# Design review: a nanobody against an ABM domain-containing protein

The starting design is a nanobody (VHH) that sits across a helical stretch of an ABM domain-containing protein and reaches the neighbouring strands with CDR3. All structures and binding changes here are computed predictions, not laboratory measurements.

Target sequence: MSEQIRLVILITTLPGRGHEQIAAFERLAPTVRAEEGCLRYDLHQVAGDPDRFVLIEQWAGRQALDAHDAAPHMVEADAANKAFRAGPAEVIRLAADPVA

Starting design: QVQLVETGGGLVQPGGSLRLSCTASGFSLTDSNSHWVRQAPGKGLEWLSGIGGESGTTFYADSVKGRFTISRDNAKNTLYLQMNSLQPDDTAVYFCAKTAPMSSFTRGFYWGQGTQVTVSS

Computed backbone of the complex, before any changes:
């Protein structure tokens, strides 16, 4: 059994372009959520900052995450995102289990 | 510092062949997946092919299956795309891309600058 993977993704858009991140996520998320092993894929806008976001990802195991990272829809989305993002997204890789 | 550089584009007649190269520096191509993508004039991006990092397993879009072959030379840290039976609608800028490896604090892909391929009489 593969250990679940929990990721926190930090996204910053160019000033005034946060709405494009939202639109891109709305177009992409149904496809990602339908992927085998996708347990969570949720975008949150930072309160008080329309150009900053946190994406919460949860995957059933390493195989699911690797398949997601290789998916054509992710490669295409990443290329399109460059138009409105201020830089590469950062990732924080969490321990599998939350602290009790 | 990660860098991908595409070369090998150019003008070719319909039915011809061309081999694109993508040389990586600052990382090993075997530590994650690599991809070829193109953008035709006035069109969106189209994923063409991918190759697994450690596994070397290859994948192809239906539009290029049988005509294009992805390969990799690990000693040269170079990704290739062999393109055969080229037609005018293959005209595009071709990019290589690499999935950010698990050791990275970056989520996403690294991209090259692209190389122009033009298929014309």
């Amino acid at each position: 059994m593969s250990e679940q993977i929990r990721l926190v993704i930090l996204i910053t858009t160019l000033p005034g372009r946060g709405h494009e991140q939202i639109a891109a996520f709305e177009r992409l998320a149904p496809t990602v959520r339908a992927e085998e092993g996708c347990l969570r894929y949720d975008l949150h806008q930072v309160a008080g900052d329309p150009d900053r976001f946190v994406l919460i990802e949860q995957w059933a195991g390493r195989q699911a995450l690797d398949a997601h990272d290789a998916a054509p829809h992710m490669v295409e989305a990443d290329a399109a995102n460059k138009a409105f993002r201020a830089g590469p997204a950062e990732v924080i890789r969490l321990a599998a289990d939350p602290v009790a | 510092q990660v860098q991908l550089v595409e070369t090998g584009g150019g003008l070719v007649q319909p039915g011809g062949s061309l081999r694109l190269s993508c040389t990586a520096s600052g990382f090993s191509l075997t530590d994650s997946n690599s991809h070829w993508v193109r953008q035709a004039p006035g069109k969106g991006l189209e994923w063409l092919s991918g190759i697994g990092g450690e596994s070397g397993t290859t994948f192809y879009a239906d539009s290029v299956k049988g005509r294009f072959t992805i390969s990799r030379d690990n000693a040269k840290n170079t990704l290739y795309l062999q393109m055969n039976s080229l037609q005018p609608d293959d005209t595009a800028v071709y990019f290589c891309a690499k999935t950010a490896p698990m050791s990275s604090f970056t989520r996403g892909f690294y991209w090259g600058q692209g190389t122009q391929v033009t298929v014309s009489s």

Numbering is sequential along each chain and follows no antibody scheme. The binder's CDR1 residue His35 and framework residues Leu45, Trp47 and Trp111 cover the target's helical surface between Ala70 and Lys82. In CDR3, Thr99 and Phe109 meet target Asp69, while Met102 lies against target Leu65 and Arg93. Binder Arg107 forms salt bridges with target Glu57 and Asp69, and the backbones of binder Phe105 and Arg107 pair with those of target Val91 and Ala89.

## CDR3 along the target's strands

Checked in silico, the CDR3 mutant with Met102Leu and Thr106Leu looks like a wash. Binder Leu102 trades methionine's contacts with target Leu65 and Arg93 for the strand residues Leu7 and Val91, and binder positions 102 and 104 lose their backbone hydrogen bonds to Arg93. Leu106 rests on target Pro88, which threonine only grazes. The added nonpolar contact may offset the lost bonds. The starting design remains the current lead.

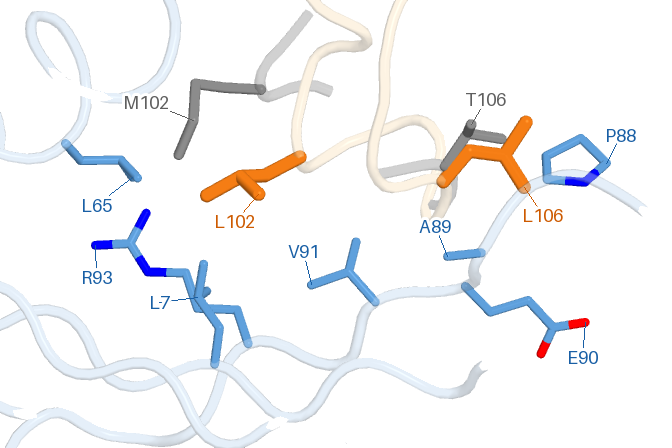
Met102Leu and Thr106Leu, with old side chains in gray, new ones in orange, and target residues including Leu7, Pro88, Val91 and Arg93 in blue. These views use one predicted model apiece and draw its polar contacts as dashes; the text goes by what most predictions agree on, which may be fewer bonds.

For Met102Glu with Ser104Leu, the model expects binding to fall sharply. In the current lead, both positions hydrogen-bond through their backbones to target Arg93. The mutant cannot be placed reliably on the target, so there are no new contacts to explain the loss or divide it between the replacements. Neither is kept.

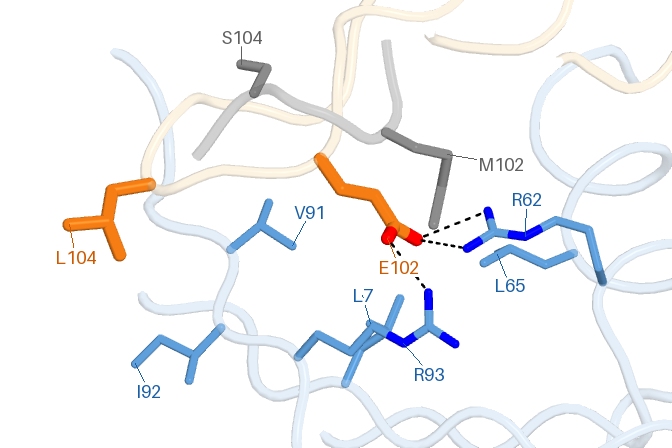
Met102Glu and Ser104Leu, with target residues including Arg62, Leu65 and Arg93.

The binder with Phe105Gly and Thr106Val is predicted to outbind the current lead, and takes its place. Gly105 keeps the backbone hydrogen bond to target Val91, which needs no aromatic ring, and Val106 settles against target Pro88. Binder Met102 also moves from target Leu65 and Arg93 onto Leu7 and Val91. Glycine's flexibility and valine's nonpolar surface may help the loop fit, but their contributions are not separated.

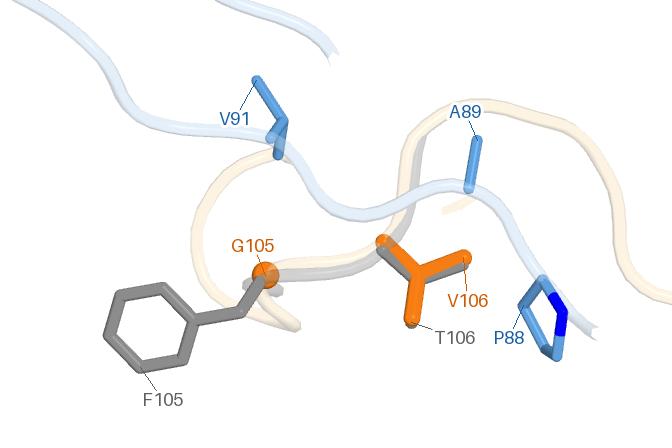
Phe105Gly and Thr106Val beside target Pro88, Ala89 and Val91.

The Val106Tyr mutant comes out near parity in predicted affinity. Tyrosine keeps valine's contact with Pro88 in the target loop and extends to target Glu90. The site appears to have room for a ring without rewarding it, so Val106 stays.

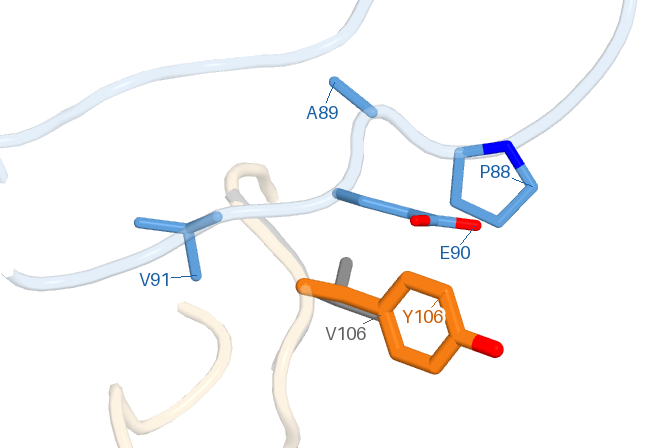
Val106Tyr beside target Pro88, Ala89, Glu90 and Val91.

Against the target, the form with Gly108Lys and Phe109Val is predicted to perform worse than the current lead, and is dropped. Binder Gly108 only brushes target Asp78, whereas Phe109 covers the target's helical Met74, Val75 and Asp78. The mutant has no dependable pose. Valine may be too small for that patch, or lysine may crowd the loop, but both explanations are conjecture.

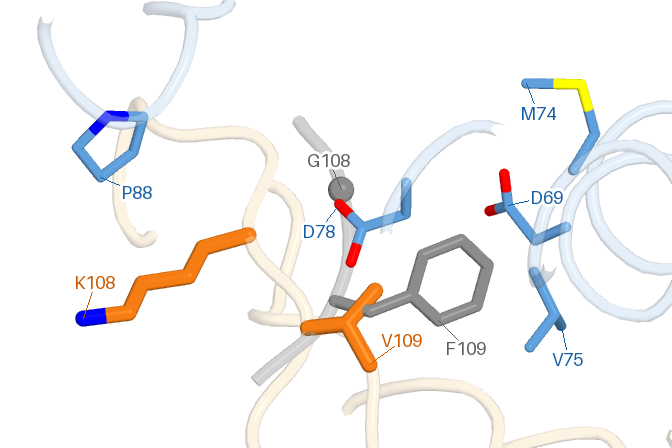
Gly108Lys and Phe109Val, with target residues including Met74, Val75 and Asp78.

Checked computationally, Thr30Ser in CDR1 together with Met102Glu looks about even with the current lead. Binder position 30 makes no consistent contact in either form. Glu102 gives up methionine's packing against target Leu7 and Val91 and forms salt bridges with target Arg62 and Arg93. This position can reach both a nonpolar patch and a basic one, and the exchange seems roughly balanced. The current lead is unchanged.

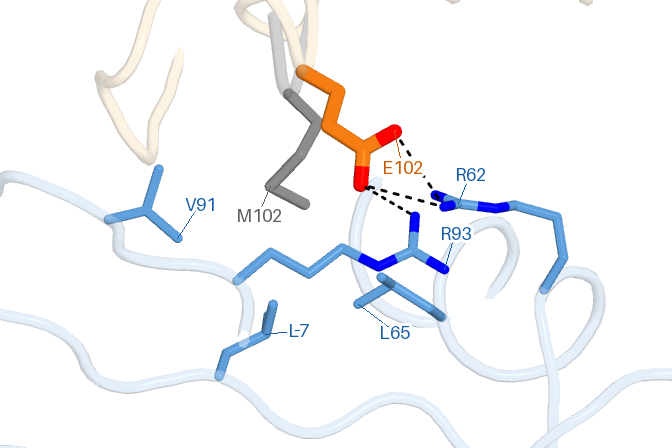
Met102Glu among target Leu7, Arg62, Leu65, Val91 and Arg93.

## The helical face around target Ala70 and the CDR3 rim

For His35Phe with Val106Asp, the model expects a large drop in binding. In the current lead, His35 lies against target Ala70 and Val75, and Val106 against target Pro88. No trustworthy pose emerges for the mutant. Phenylalanine removes histidine's polar ring nitrogens, while aspartate puts a charge beside a nonpolar proline, so either could be responsible. Both are set aside.

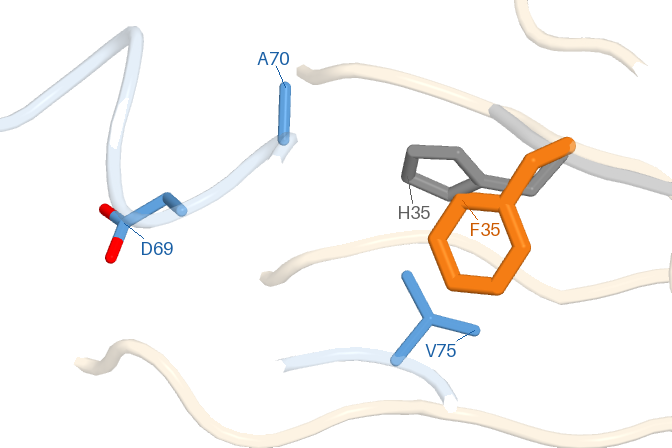
His35Phe, laid onto the earlier design's pose, with target Asp69, Ala70 and Val75.

The binder with Asn33Ser, in CDR1, is predicted to outbind the current lead by a wide margin and replaces it. Asparagine presses against target Ala70, whereas serine only skims target Asp69 and Ala70. The contacts alone do not explain so large a gain. One possibility is that the shorter side chain relieves crowding at the helix, or avoids burying an amide with no partner.

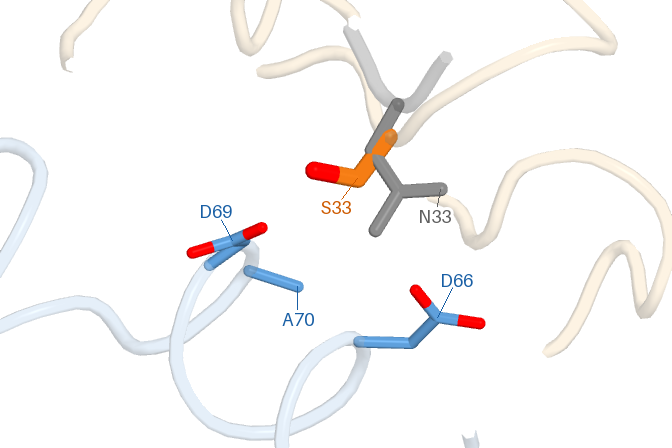
Asn33Ser beside target Asp66, Asp69 and Ala70.

The Ser104Leu mutant shows a loss in predicted affinity, so Ser104 stays. Neither side chain holds a contact with the target here, which leaves an effect on CDR3 shape as a possible cause. The result also suggests that Leu104 contributes to the earlier loss alongside Met102Glu, although that pair sits in a different background.

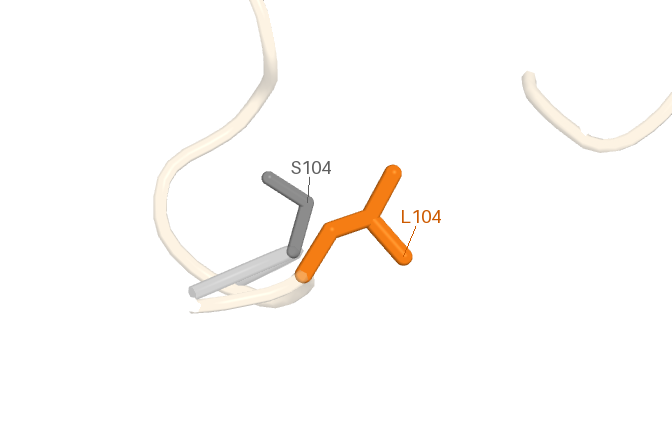
Ser104Leu, with no target residue close enough to be drawn.

Against the target, the form with His35Ile and Met102Ser is expected to perform far worse than the current lead. Ile35 still touches target Ala70 and Val75, but Ser102 loses methionine's hold on target Leu7 and Val91, and the nanobody shifts. Binder Leu45 leaves target Ala79, and binder Trp47 loses its contact with target Val75 and its backbone hydrogen bond to Glu76. New hydrogen bonds from binder Ser33 and Trp47 to the target backbone apparently do not compensate. The shift cannot be assigned to one replacement, and neither is kept.

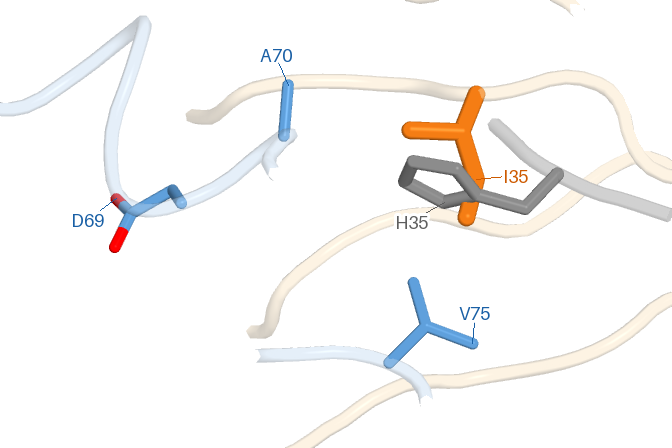
His35Ile beside target Asp69, Ala70 and Val75.

## CDR2 and CDR3 around target Asp66 and Asp69

Checked in silico, Gly52Met in CDR2 looks like an upgrade and becomes the current lead. Glycine has no lasting contact with the target, while methionine reaches Asp66 and Ala70, a turn apart on the target helix. Binder Phe59 also comes to rest on Ala70. The long, flexible side chain probably fills space that glycine leaves open.

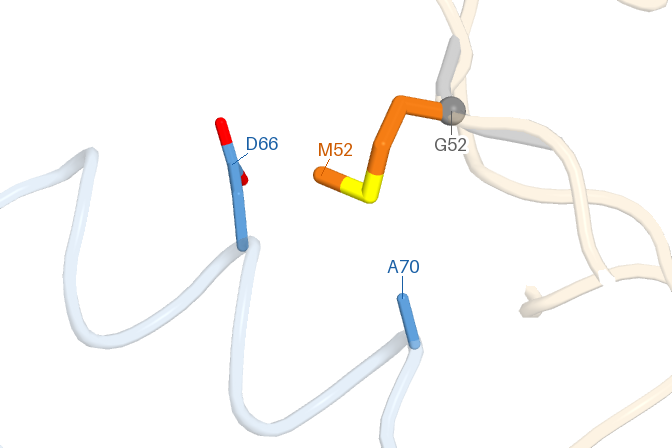
Gly52Met beside target Asp66 and Ala70.

For Thr30Ser with Thr99Lys, the model expects binding to rise, and both are carried forward. Binder position 30 still has no regular contact. At the base of CDR3, Lys99 loses threonine's hydrogen bond to the backbone of target Asp69 but stays against that residue, and binder Phe109 gains a backbone hydrogen bond to target Asp78. A positive charge plausibly suits this acidic surface, though Lys99 shows no salt bridge and is not tested alone.

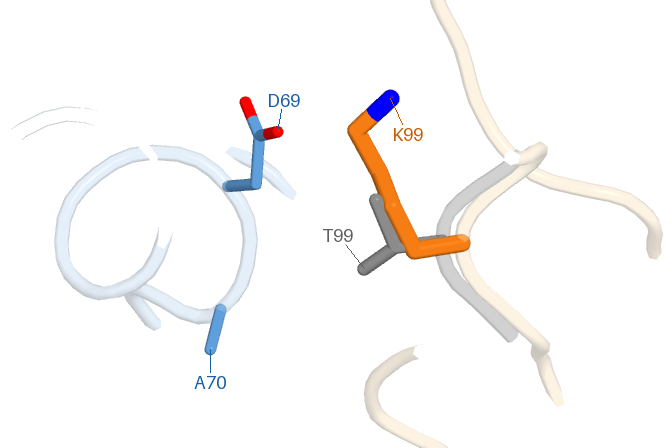
Thr99Lys beside target Asp69 and Ala70.

The binder with Arg107Lys and Phe109His is predicted to underperform the current lead by a long way, and is dropped. Lys107 retains the salt bridges to target Glu57 and Asp69 but loses arginine's contact with target Val91. His109 adds a hydrogen bond to target Asp78 but loses phenylalanine's contact with target Met74. Binder Lys99 also gains a salt bridge to Asp69. Since polar contacts are kept and added, the loss likely reflects the shape and packing of one or both original side chains.

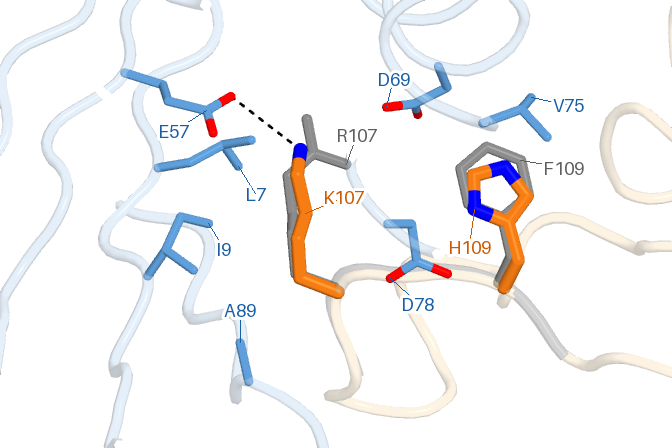
Arg107Lys and Phe109His, with target residues including Ile9, Glu57, Asp69, Val75 and Asp78.

The Met52Gly mutant gives lower predicted affinity. Removing the side chain gives up the contacts with target Asp66 and Ala70, and binder Phe109 loses its backbone hydrogen bond to target Asp78. Methionine is therefore favored over glycine with Ser30 and Lys99 in place as well, and it stays.

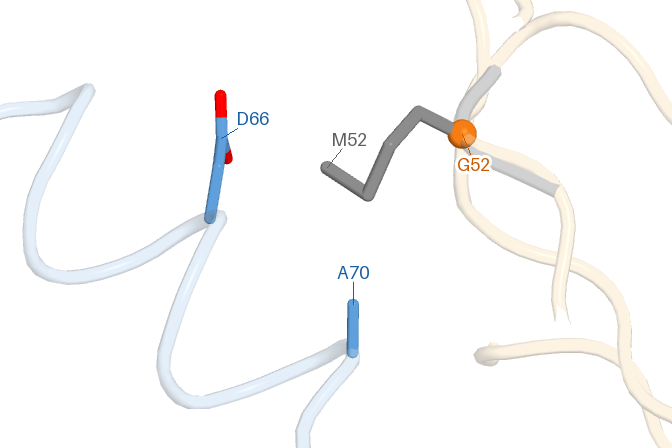
Met52Gly beside target Asp66 and Ala70.

Against the target, the form with Met52Thr and Met102Asp is modelled as performing worse than the current lead. Thr52 does not maintain methionine's contacts with target Asp66 and Ala70. Asp102 leaves target Leu7 and Val91 for salt bridges with target Arg62 and Arg93, but sits near the like charge of target Asp69. Binder Lys99 gains a salt bridge to Asp69, while Phe109 loses its backbone bond to target Asp78. Lost packing, repulsion or both could explain the result, and neither replacement is kept.

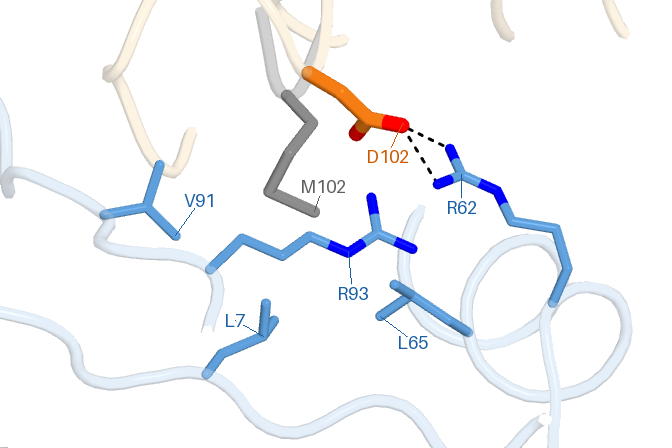
Met102Asp among target Leu7, Arg62, Leu65, Val91 and Arg93.

Checked computationally, Met102Glu with Val106Ile looks like a wash. Glu102 again exchanges target Leu7 and Val91 for salt bridges with target Arg62 and Arg93, and also lies along Arg93. Its extra length may let it avoid the repulsion seen with aspartate. Ile106 touches target Pro88 just as valine does. The current lead stands.

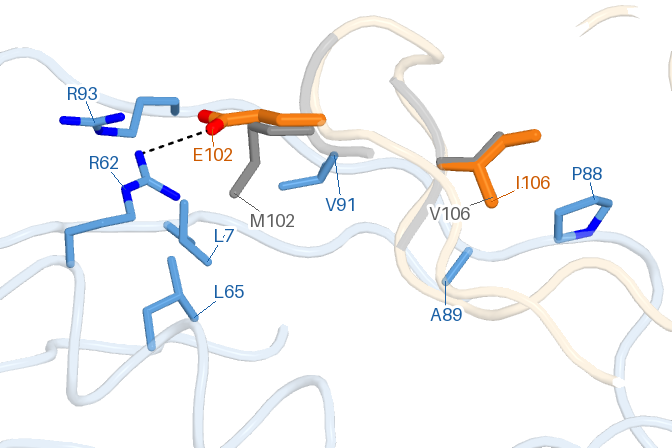
Met102Glu and Val106Ile, with target residues including Arg62, Pro88, Val91 and Arg93.

## The interface as a whole

The best design overall carries Thr30Ser, Asn33Ser, Gly52Met, Thr99Lys, Phe105Gly and Thr106Val. It is predicted to bind far better than the start, and its interface is modelled with confidence.

Final design: QVQLVETGGGLVQPGGSLRLSCTASGFSLSDSSSHWVRQAPGKGLEWLSGIMGESGTTFYADSVKGRFTISRDNAKNTLYLQMNSLQPDDTAVYFCAKKAPMSSGVRGFYWGQGTQVTVSS

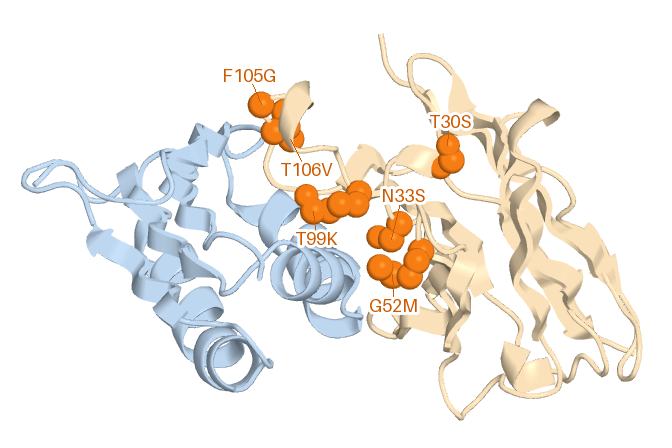
The whole final complex, with the target in pale blue, the binder in pale orange, and side chains that differ from the start as orange spheres.

On the target's helical face, the predictions favor a small serine at binder position 33 and a long methionine at 52, both near target Ala70. They support keeping binder His35 and Phe109 against target Val75, although each is replaced only as part of a pair. Binder Leu45, Trp47, Phe59 and Trp111 complete this surface and are never varied. Lysine at binder 99, adopted together with Ser30, appears to suit target Asp69.

Along the strands, the predictions favor binder Arg107 bridging target Glu57 and Asp69, with the CDR3 backbone paired to target Ala89 and Val91. Binder Gly105 and Val106 are favored together, and position 106 accepts larger uncharged side chains against target Pro88. Binder position 102 can use methionine on the nonpolar patch or glutamate at the target's arginines.

The predictions argue directly against binder Asn33, Gly52 and Leu104. Paired replacements also advise caution with phenylalanine or isoleucine at 35, short polar residues at 52 or 102, aspartate at 106, lysine at 107 or 108, and valine or histidine at 109. Added salt bridges alone give no assurance of better predicted binding, especially where they come with lost packing.